The target is the YorD domain-containing protein of the Bacillus bacteriophage SP-beta, possibly just one domain of it: MKWIYKYDGKFNYLPGEEIEIEEEADIPKGYTDVRPQDGLYNGKYNEEKRAWYESATQAYIDSLQPKPLPPSEIDLLKHQNADLLQQLAESEKRVEEQSKTISELIMLLNEKEVI

The starting binder is an antibody Fv: VH: QVQLQQSDAELVKPGASVKISCKASGYTYTNPWMHWVKQKPEQGLEWIGFIRLSNGNTKYNEKFKGKATLTADKSSSTAYMQLNSLTSEDSAVYFCKMSSPGYWGQGTTLTVSS VL: DIVMTQSQKFMSTSLGNRVSVTCKASQNVDNILAWFQQKPGQSPKTLIYSATMRHLGVPDRFTGSGSGTDFTLTINNVQSEDLAEYFCQQGDNDPQTFGGGTKLEIK

Every structure and outcome here is a computed prediction, untested by experiment. Numbering runs sequentially along each chain.

The design sits mainly on loops. Heavy-chain CDR-H1 and CDR-H2 cover target W3, P15, G16 and E18, while CDR-H3 lies against target D38, G39 and L40. The light chain meets target R35, Q37, Y41 and E54 and reaches the helix carrying L64. Each round starts from the best design so far and is compared with it.

Light-chain S50, in CDR-L2, hydrogen-bonds to target Q37. Does S50→Y disrupt the predicted association?

Result: Yes, severely. Tyrosine lies against Q37 without the bond, the pose shifts, and heavy-chain K97 loses its salt bridge to target D38. The ring is probably too large here.

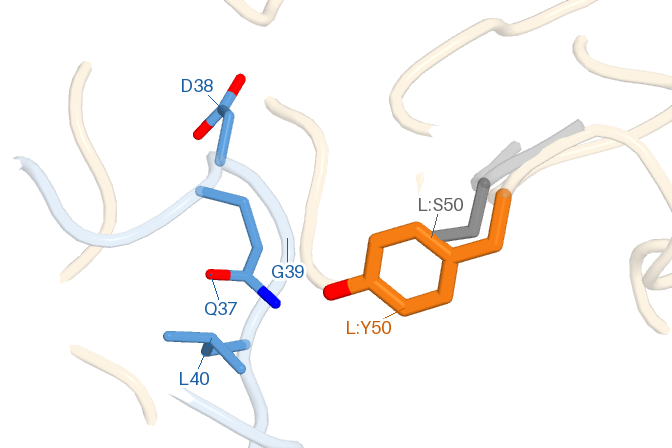
Light-chain S50→Y beside target Q37 and D38, with the old side chain gray, the new one orange and target residues blue. These views use one predicted model apiece and draw its polar contacts as dashes; the text follows the consensus of the predictions, so the two can differ.

In CDR-H2, heavy-chain R52 hydrogen-bonds to target Y13 and salt-bridges to E18, and heavy-chain N55 bonds to E18 and the G16 backbone. Light-chain R54 has no steady contact. Could you tell me whether heavy-chain R52→Y/N55→K with light-chain R54→S improves affinity?

Result: No, predicted affinity drops sharply. Tyrosine hydrogen-bonds to target E18 and lysine keeps the G16 bond, but the salt bridge and Y13 bond vanish. Losing that network may be the cost.

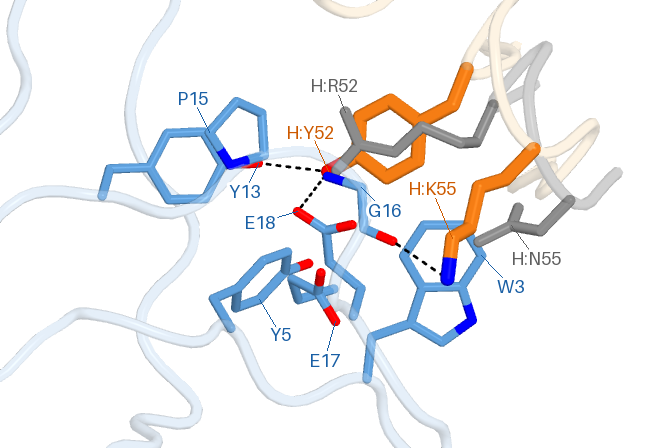
Heavy-chain R52→Y/N55→K near target Y13, G16 and E18.

Heavy-chain N31 bonds to the target P15 backbone, heavy-chain F50 rests on target W3 and R35, and light-chain L56 touches target L64 and Q65. What does heavy-chain N31→D/F50→Y with light-chain L56→S do to the strength of the complex?

Result: It greatly weakens the modelled complex. Serine gains bonds to the target I61 and Q65 backbone, but aspartate loses the P15 bond and tyrosine leaves W3. The three effects cannot be separated here.

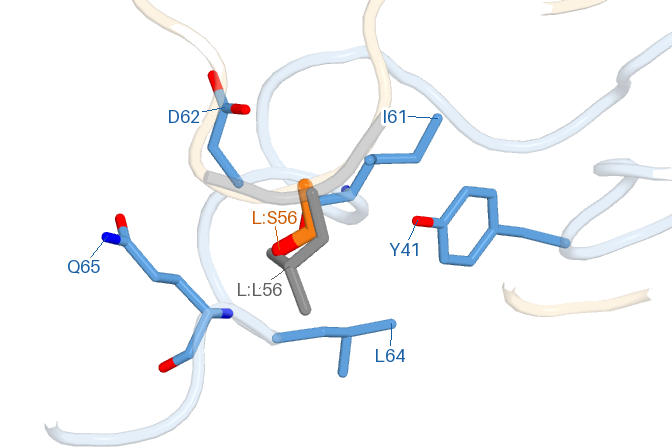
Light-chain L56→S near target Y41, I61 and Q65.

Light-chain Y49, a framework residue, covers target G39, L40 and Y41 and hydrogen-bonds to E54. Light-chain L56 meets the helix, and heavy-chain N55 bonds to target G16 and E18. Is the variant with heavy-chain N55→D and light-chain Y49→H/L56→E a stronger binder?

Result: No, it is predicted to be much weaker, and no reliable pose emerges. An aspartate beside target E18 could be repelled, though any of the swaps may be responsible.

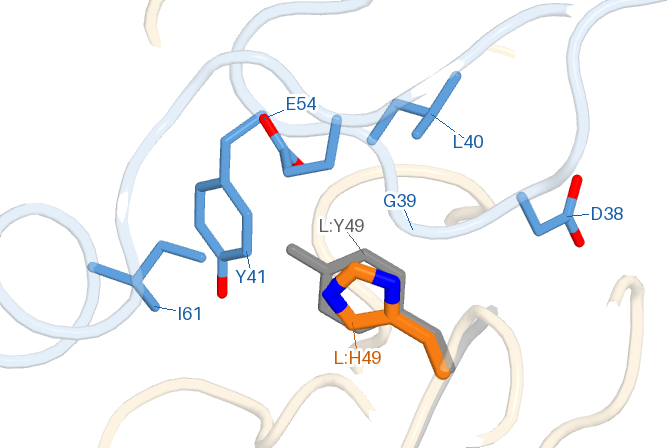
Light-chain Y49→H near target G39, Y41 and E54.

Heavy-chain H35 hydrogen-bonds to target D38, while heavy-chain S54 and light-chain N31 only graze target G16 and Q37, respectively. Does heavy-chain H35→Y/S54→D with light-chain N31→Q disrupt association?

Result: Yes, the model has it badly disrupted. Tyrosine bonds to target R35 instead of D38, the other two add nothing, and heavy-chain N31 loses target P15. Histidine probably suits the aspartate better.

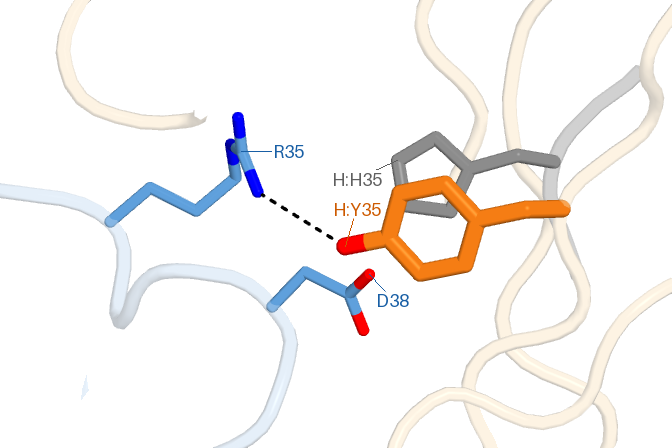
Heavy-chain H35→Y beside target R35 and D38.

Heavy-chain W33 lies against target W3 and E18, T58 brushes W3, and S100 bonds to the target backbone at G39 and L40. Would heavy-chain W33→Q/T58→V/S100→N improve affinity?

Result: No, computed affinity falls steeply. With no trustworthy pose, contacts cannot explain why, though the lost aromatic surface is one candidate.

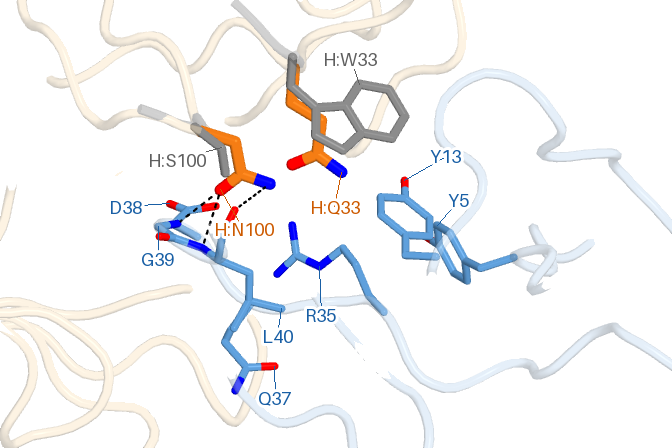
Heavy-chain W33→Q/S100→N near target R35, G39 and L40.

Heavy-chain N57 touches target W3 and bonds to E18, heavy-chain S99 sits against target D38 with a backbone bond to G39, and light-chain Y49 bonds to target E54. What does heavy-chain N57→L/S99→Q with light-chain Y49→F do to the complex?

Result: It is predicted to weaken greatly, leaving the pose uncertain. Leucine and phenylalanine cannot make the side-chain bonds to the two glutamates, and glutamine may crowd the loop.

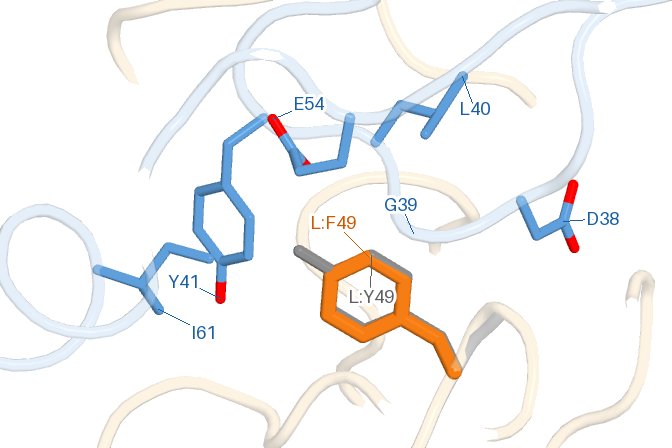
Light-chain Y49→F near target G39, Y41 and E54.

Light-chain S50 offers its hydroxyl to target Q37. Is the S50→A variant a stronger binder?

Result: No, it is predicted to be weaker, though less drastically than with tyrosine. Alanine hardly reaches Q37. Together the two swaps suggest that both small size and the hydrogen bond matter.

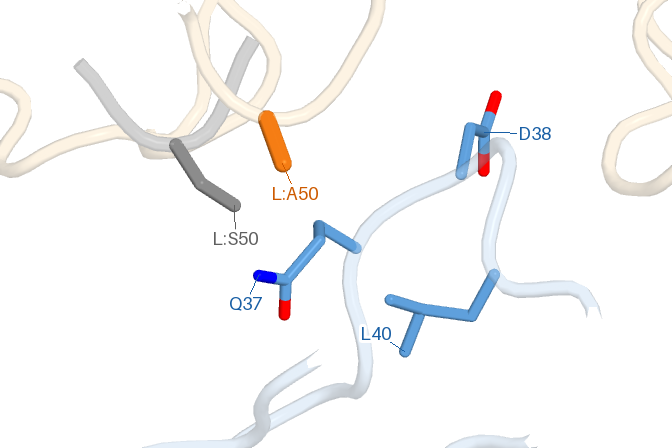
Light-chain S50→A beside target Q37.

Heavy-chain S99, in CDR-H3, nestles against target D38 and G39. Does S99→R disrupt association?

Result: Yes, predicted association suffers heavily, and the binder cannot be placed with confidence. Arginine might seem a natural partner for D38, but there is probably no room for a long side chain.

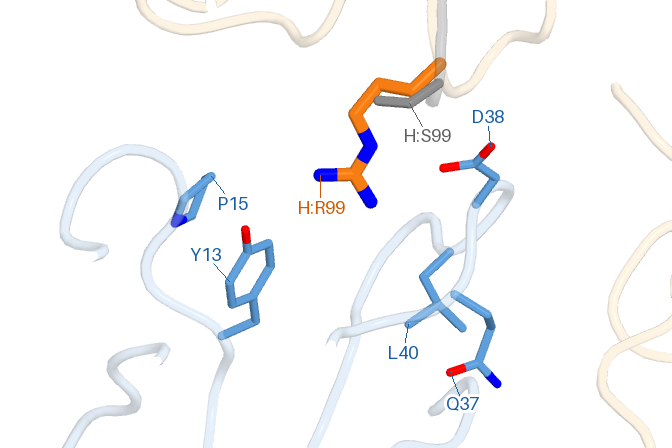
Heavy-chain S99→R near target Q37, D38 and L40.

Heavy-chain S100 hydrogen-bonds to the backbone of target G39 and L40. Can you say whether S100→F improves affinity?

Result: No, expected affinity drops a long way. Phenylalanine covers target G39, L40 and Y41, but the bonds go, and heavy-chain F50 and K59 lose target W3. The rigid ring may fit this spot poorly.

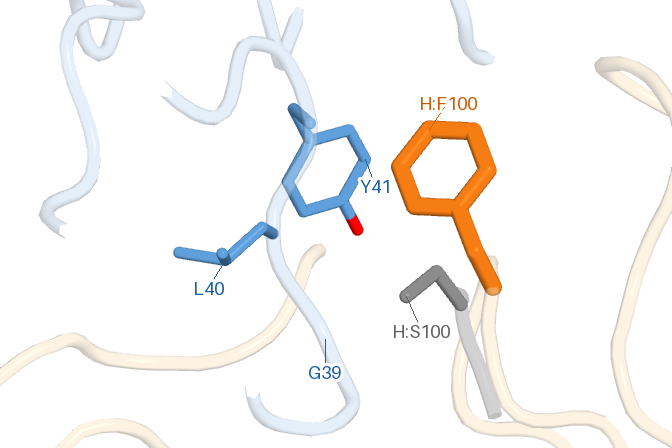
Heavy-chain S100→F beside target G39, L40 and Y41.

Heavy-chain P101 just grazes target Y41. What does P101→E do to the strength of the complex?

Result: It weakens it greatly in the prediction. Glutamate finds no steady partner, and although contacts appear elsewhere, neighbouring S100 loses its bond to target G39. Proline may matter by shaping CDR-H3.

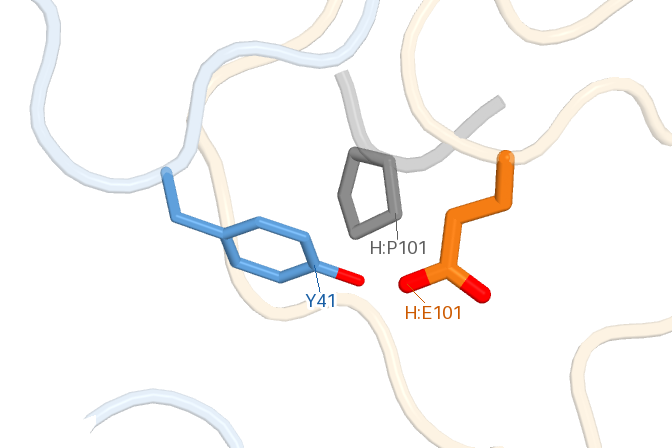
Heavy-chain P101→E near target Y41.

Light-chain Y49 spans target G39 to Y41, H55 brushes Y41, and D94 salt-bridges to target R35. Is the light-chain Y49→L/H55→R/D94→E variant a stronger binder?

Result: No, it is modelled as far weaker. Arginine gains a bond to target Y41, but leucine gives up most of the tyrosine's contacts and glutamate loses the salt bridge. Keeping the charge does not seem to keep the geometry.

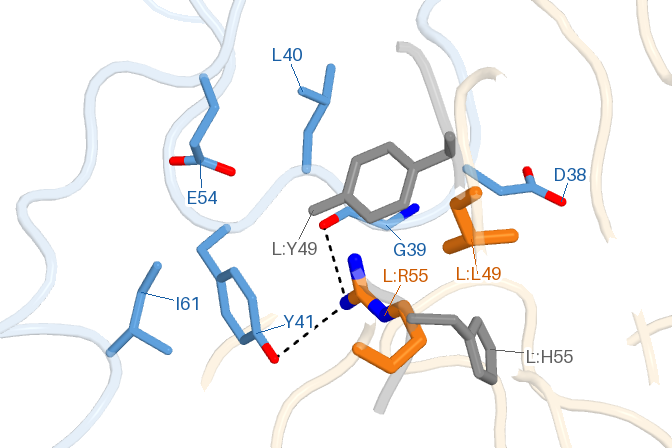
Light-chain Y49→L/H55→R near target G39, Y41 and E54.

Heavy-chain F50 and light-chain D94 both meet target R35, while light-chain Y49 covers the G39 loop. Does heavy-chain F50→L with light-chain Y49→I/D94→T disrupt association?

Result: Yes, the predicted loss is large, with no dependable pose. Two rings and a salt-bridging charge go at once, so the blame cannot be assigned.

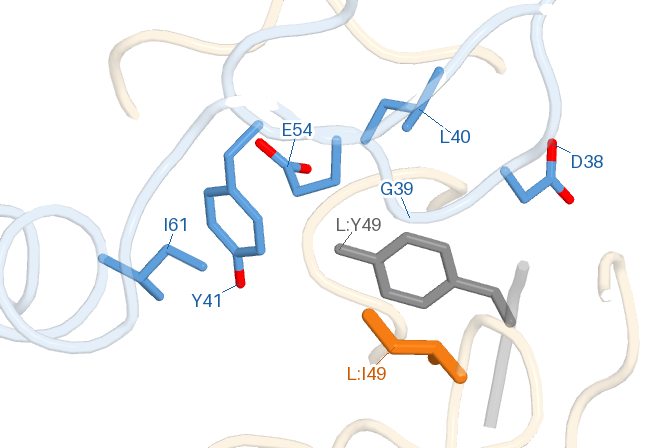
Light-chain Y49→I near target G39, Y41 and E54.

Light-chain L56, in CDR-L2, touches target L64 and Q65 and bonds through its backbone to Y41. Does L56→S on its own improve affinity?

Result: Yes, predicted affinity improves, making this the best design so far. Serine keeps the Y41 bond, settles against target Y41 and I61, and bonds to the I61 and Q65 backbone. A small polar residue seems to suit the end of this helix, so the loss in round 3 probably came from the heavy-chain swaps.

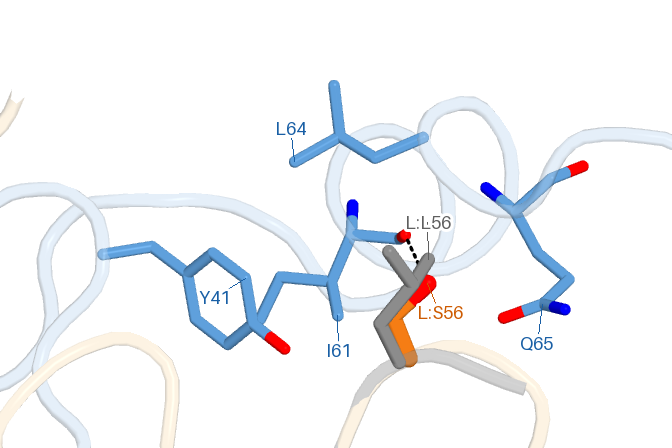
Light-chain L56→S near target Y41, I61 and Q65.

With light-chain S56 carried forward, heavy-chain W33 rests on target W3 and E18, while heavy-chain S54 and light-chain N31 skim target G16 and Q37. What does heavy-chain W33→Y/S54→G with light-chain N31→A do to the complex?

Result: The computed complex is much weaker. Tyrosine only brushes target R35 and D38, the other two touch nothing steadily, and the pose shifts, costing contacts with P15. Which swap causes the shift is unclear.

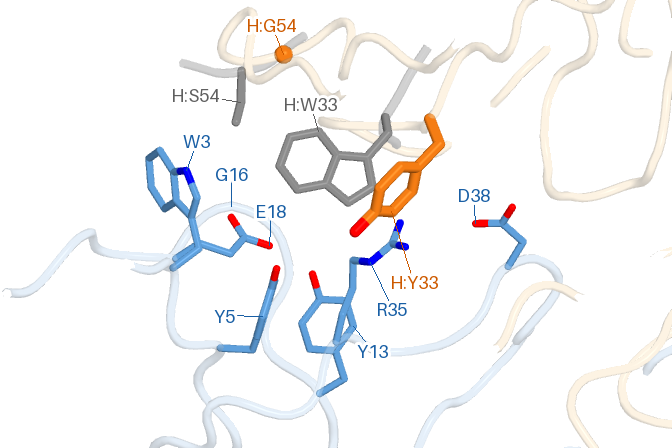
Heavy-chain W33→Y/S54→G near target W3, G16, E18 and R35.

Heavy-chain W33 meets target W3 and E18, heavy-chain S100 bonds to the target G39 and L40 backbone, and light-chain M53 lies against target E54. Is the variant with heavy-chain W33→F/S100→I and light-chain M53→F a stronger binder?

Result: Yes, it is predicted to be stronger, and all three swaps join the best design so far. Heavy-chain F33 rests on target R35, I100 covers target G39 to Y41, and light-chain F53 reaches target I61 as well as E54. Heavy-chain N57 gains bonds to target W3 and Y5. Better nonpolar packing may outweigh the lost serine bonds, but no single swap can be credited.

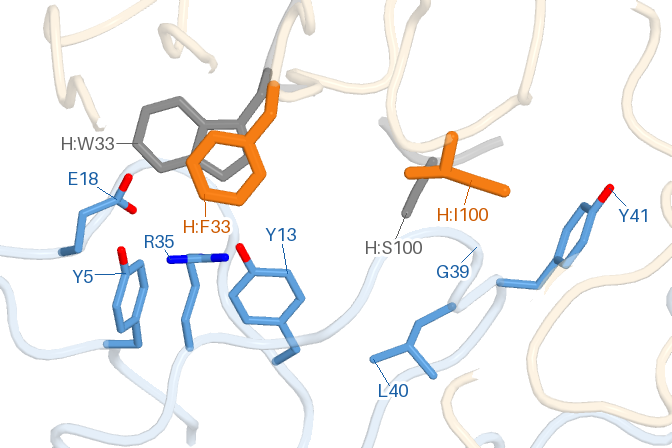
Heavy-chain W33→F/S100→I near target R35, G39, L40 and Y41.

Heavy-chain I100 now lies across target G39, L40 and Y41. Does I100→G disrupt association?

Result: Yes, severely, according to the model. Glycine scarcely meets G39, and heavy-chain N57 loses its bonds to target W3 and Y5. The position appears to need a side chain, and glycine may also loosen the loop.

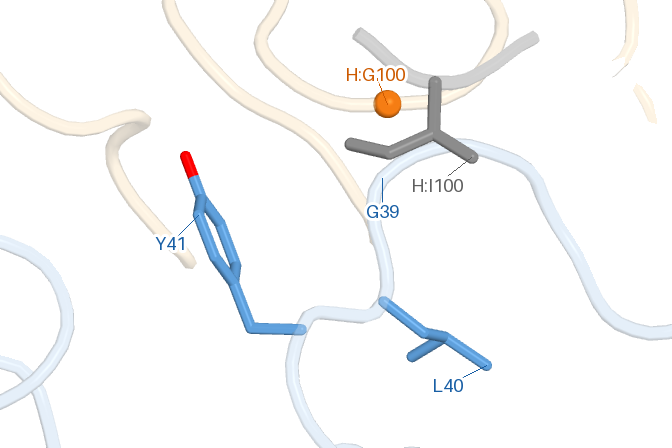
Heavy-chain I100→G beside target G39, L40 and Y41.

The best design overall comes from round 16 and carries heavy-chain W33→F/S100→I and light-chain M53→F/L56→S. It is predicted to bind better than the start, with a confidently modelled interface: VH: QVQLQQSDAELVKPGASVKISCKASGYTYTNPFMHWVKQKPEQGLEWIGFIRLSNGNTKYNEKFKGKATLTADKSSSTAYMQLNSLTSEDSAVYFCKMSIPGYWGQGTTLTVSS VL: DIVMTQSQKFMSTSLGNRVSVTCKASQNVDNILAWFQQKPGQSPKTLIYSATFRHSGVPDRFTGSGSGTDFTLTINNVQSEDLAEYFCQQGDNDPQTFGGGTKLEIK

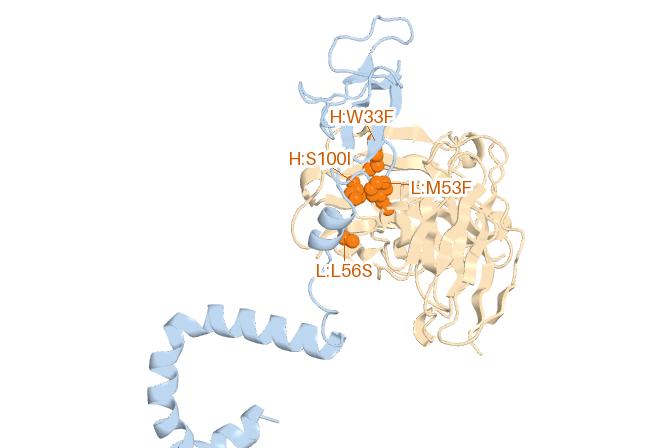
The final complex, with the target pale blue, the binder pale orange and the changed side chains as orange spheres.

The predictions favor a close fit to the target loop from Q37 to Y41. That means a small hydrogen-bonding serine at light-chain 50, a small residue at heavy-chain 99, and proline at heavy-chain 101. At heavy-chain 100, isoleucine fares well, while glycine and phenylalanine do poorly. Along the target helix, they favor serine at light-chain 56, with phenylalanine at light-chain 53 and heavy-chain 33 supported only in combination with that isoleucine.

They also favor keeping partners for the target's charges: heavy-chain R52, N55 and N57 for E18, heavy-chain H35 and K97 for D38, light-chain D94 for R35, and light-chain Y49 for E54. These were changed only in groups, or not at all for K97, so their individual worth is less certain. Avoid bulky residues at the small serine sites, and avoid giving up these polar pairings.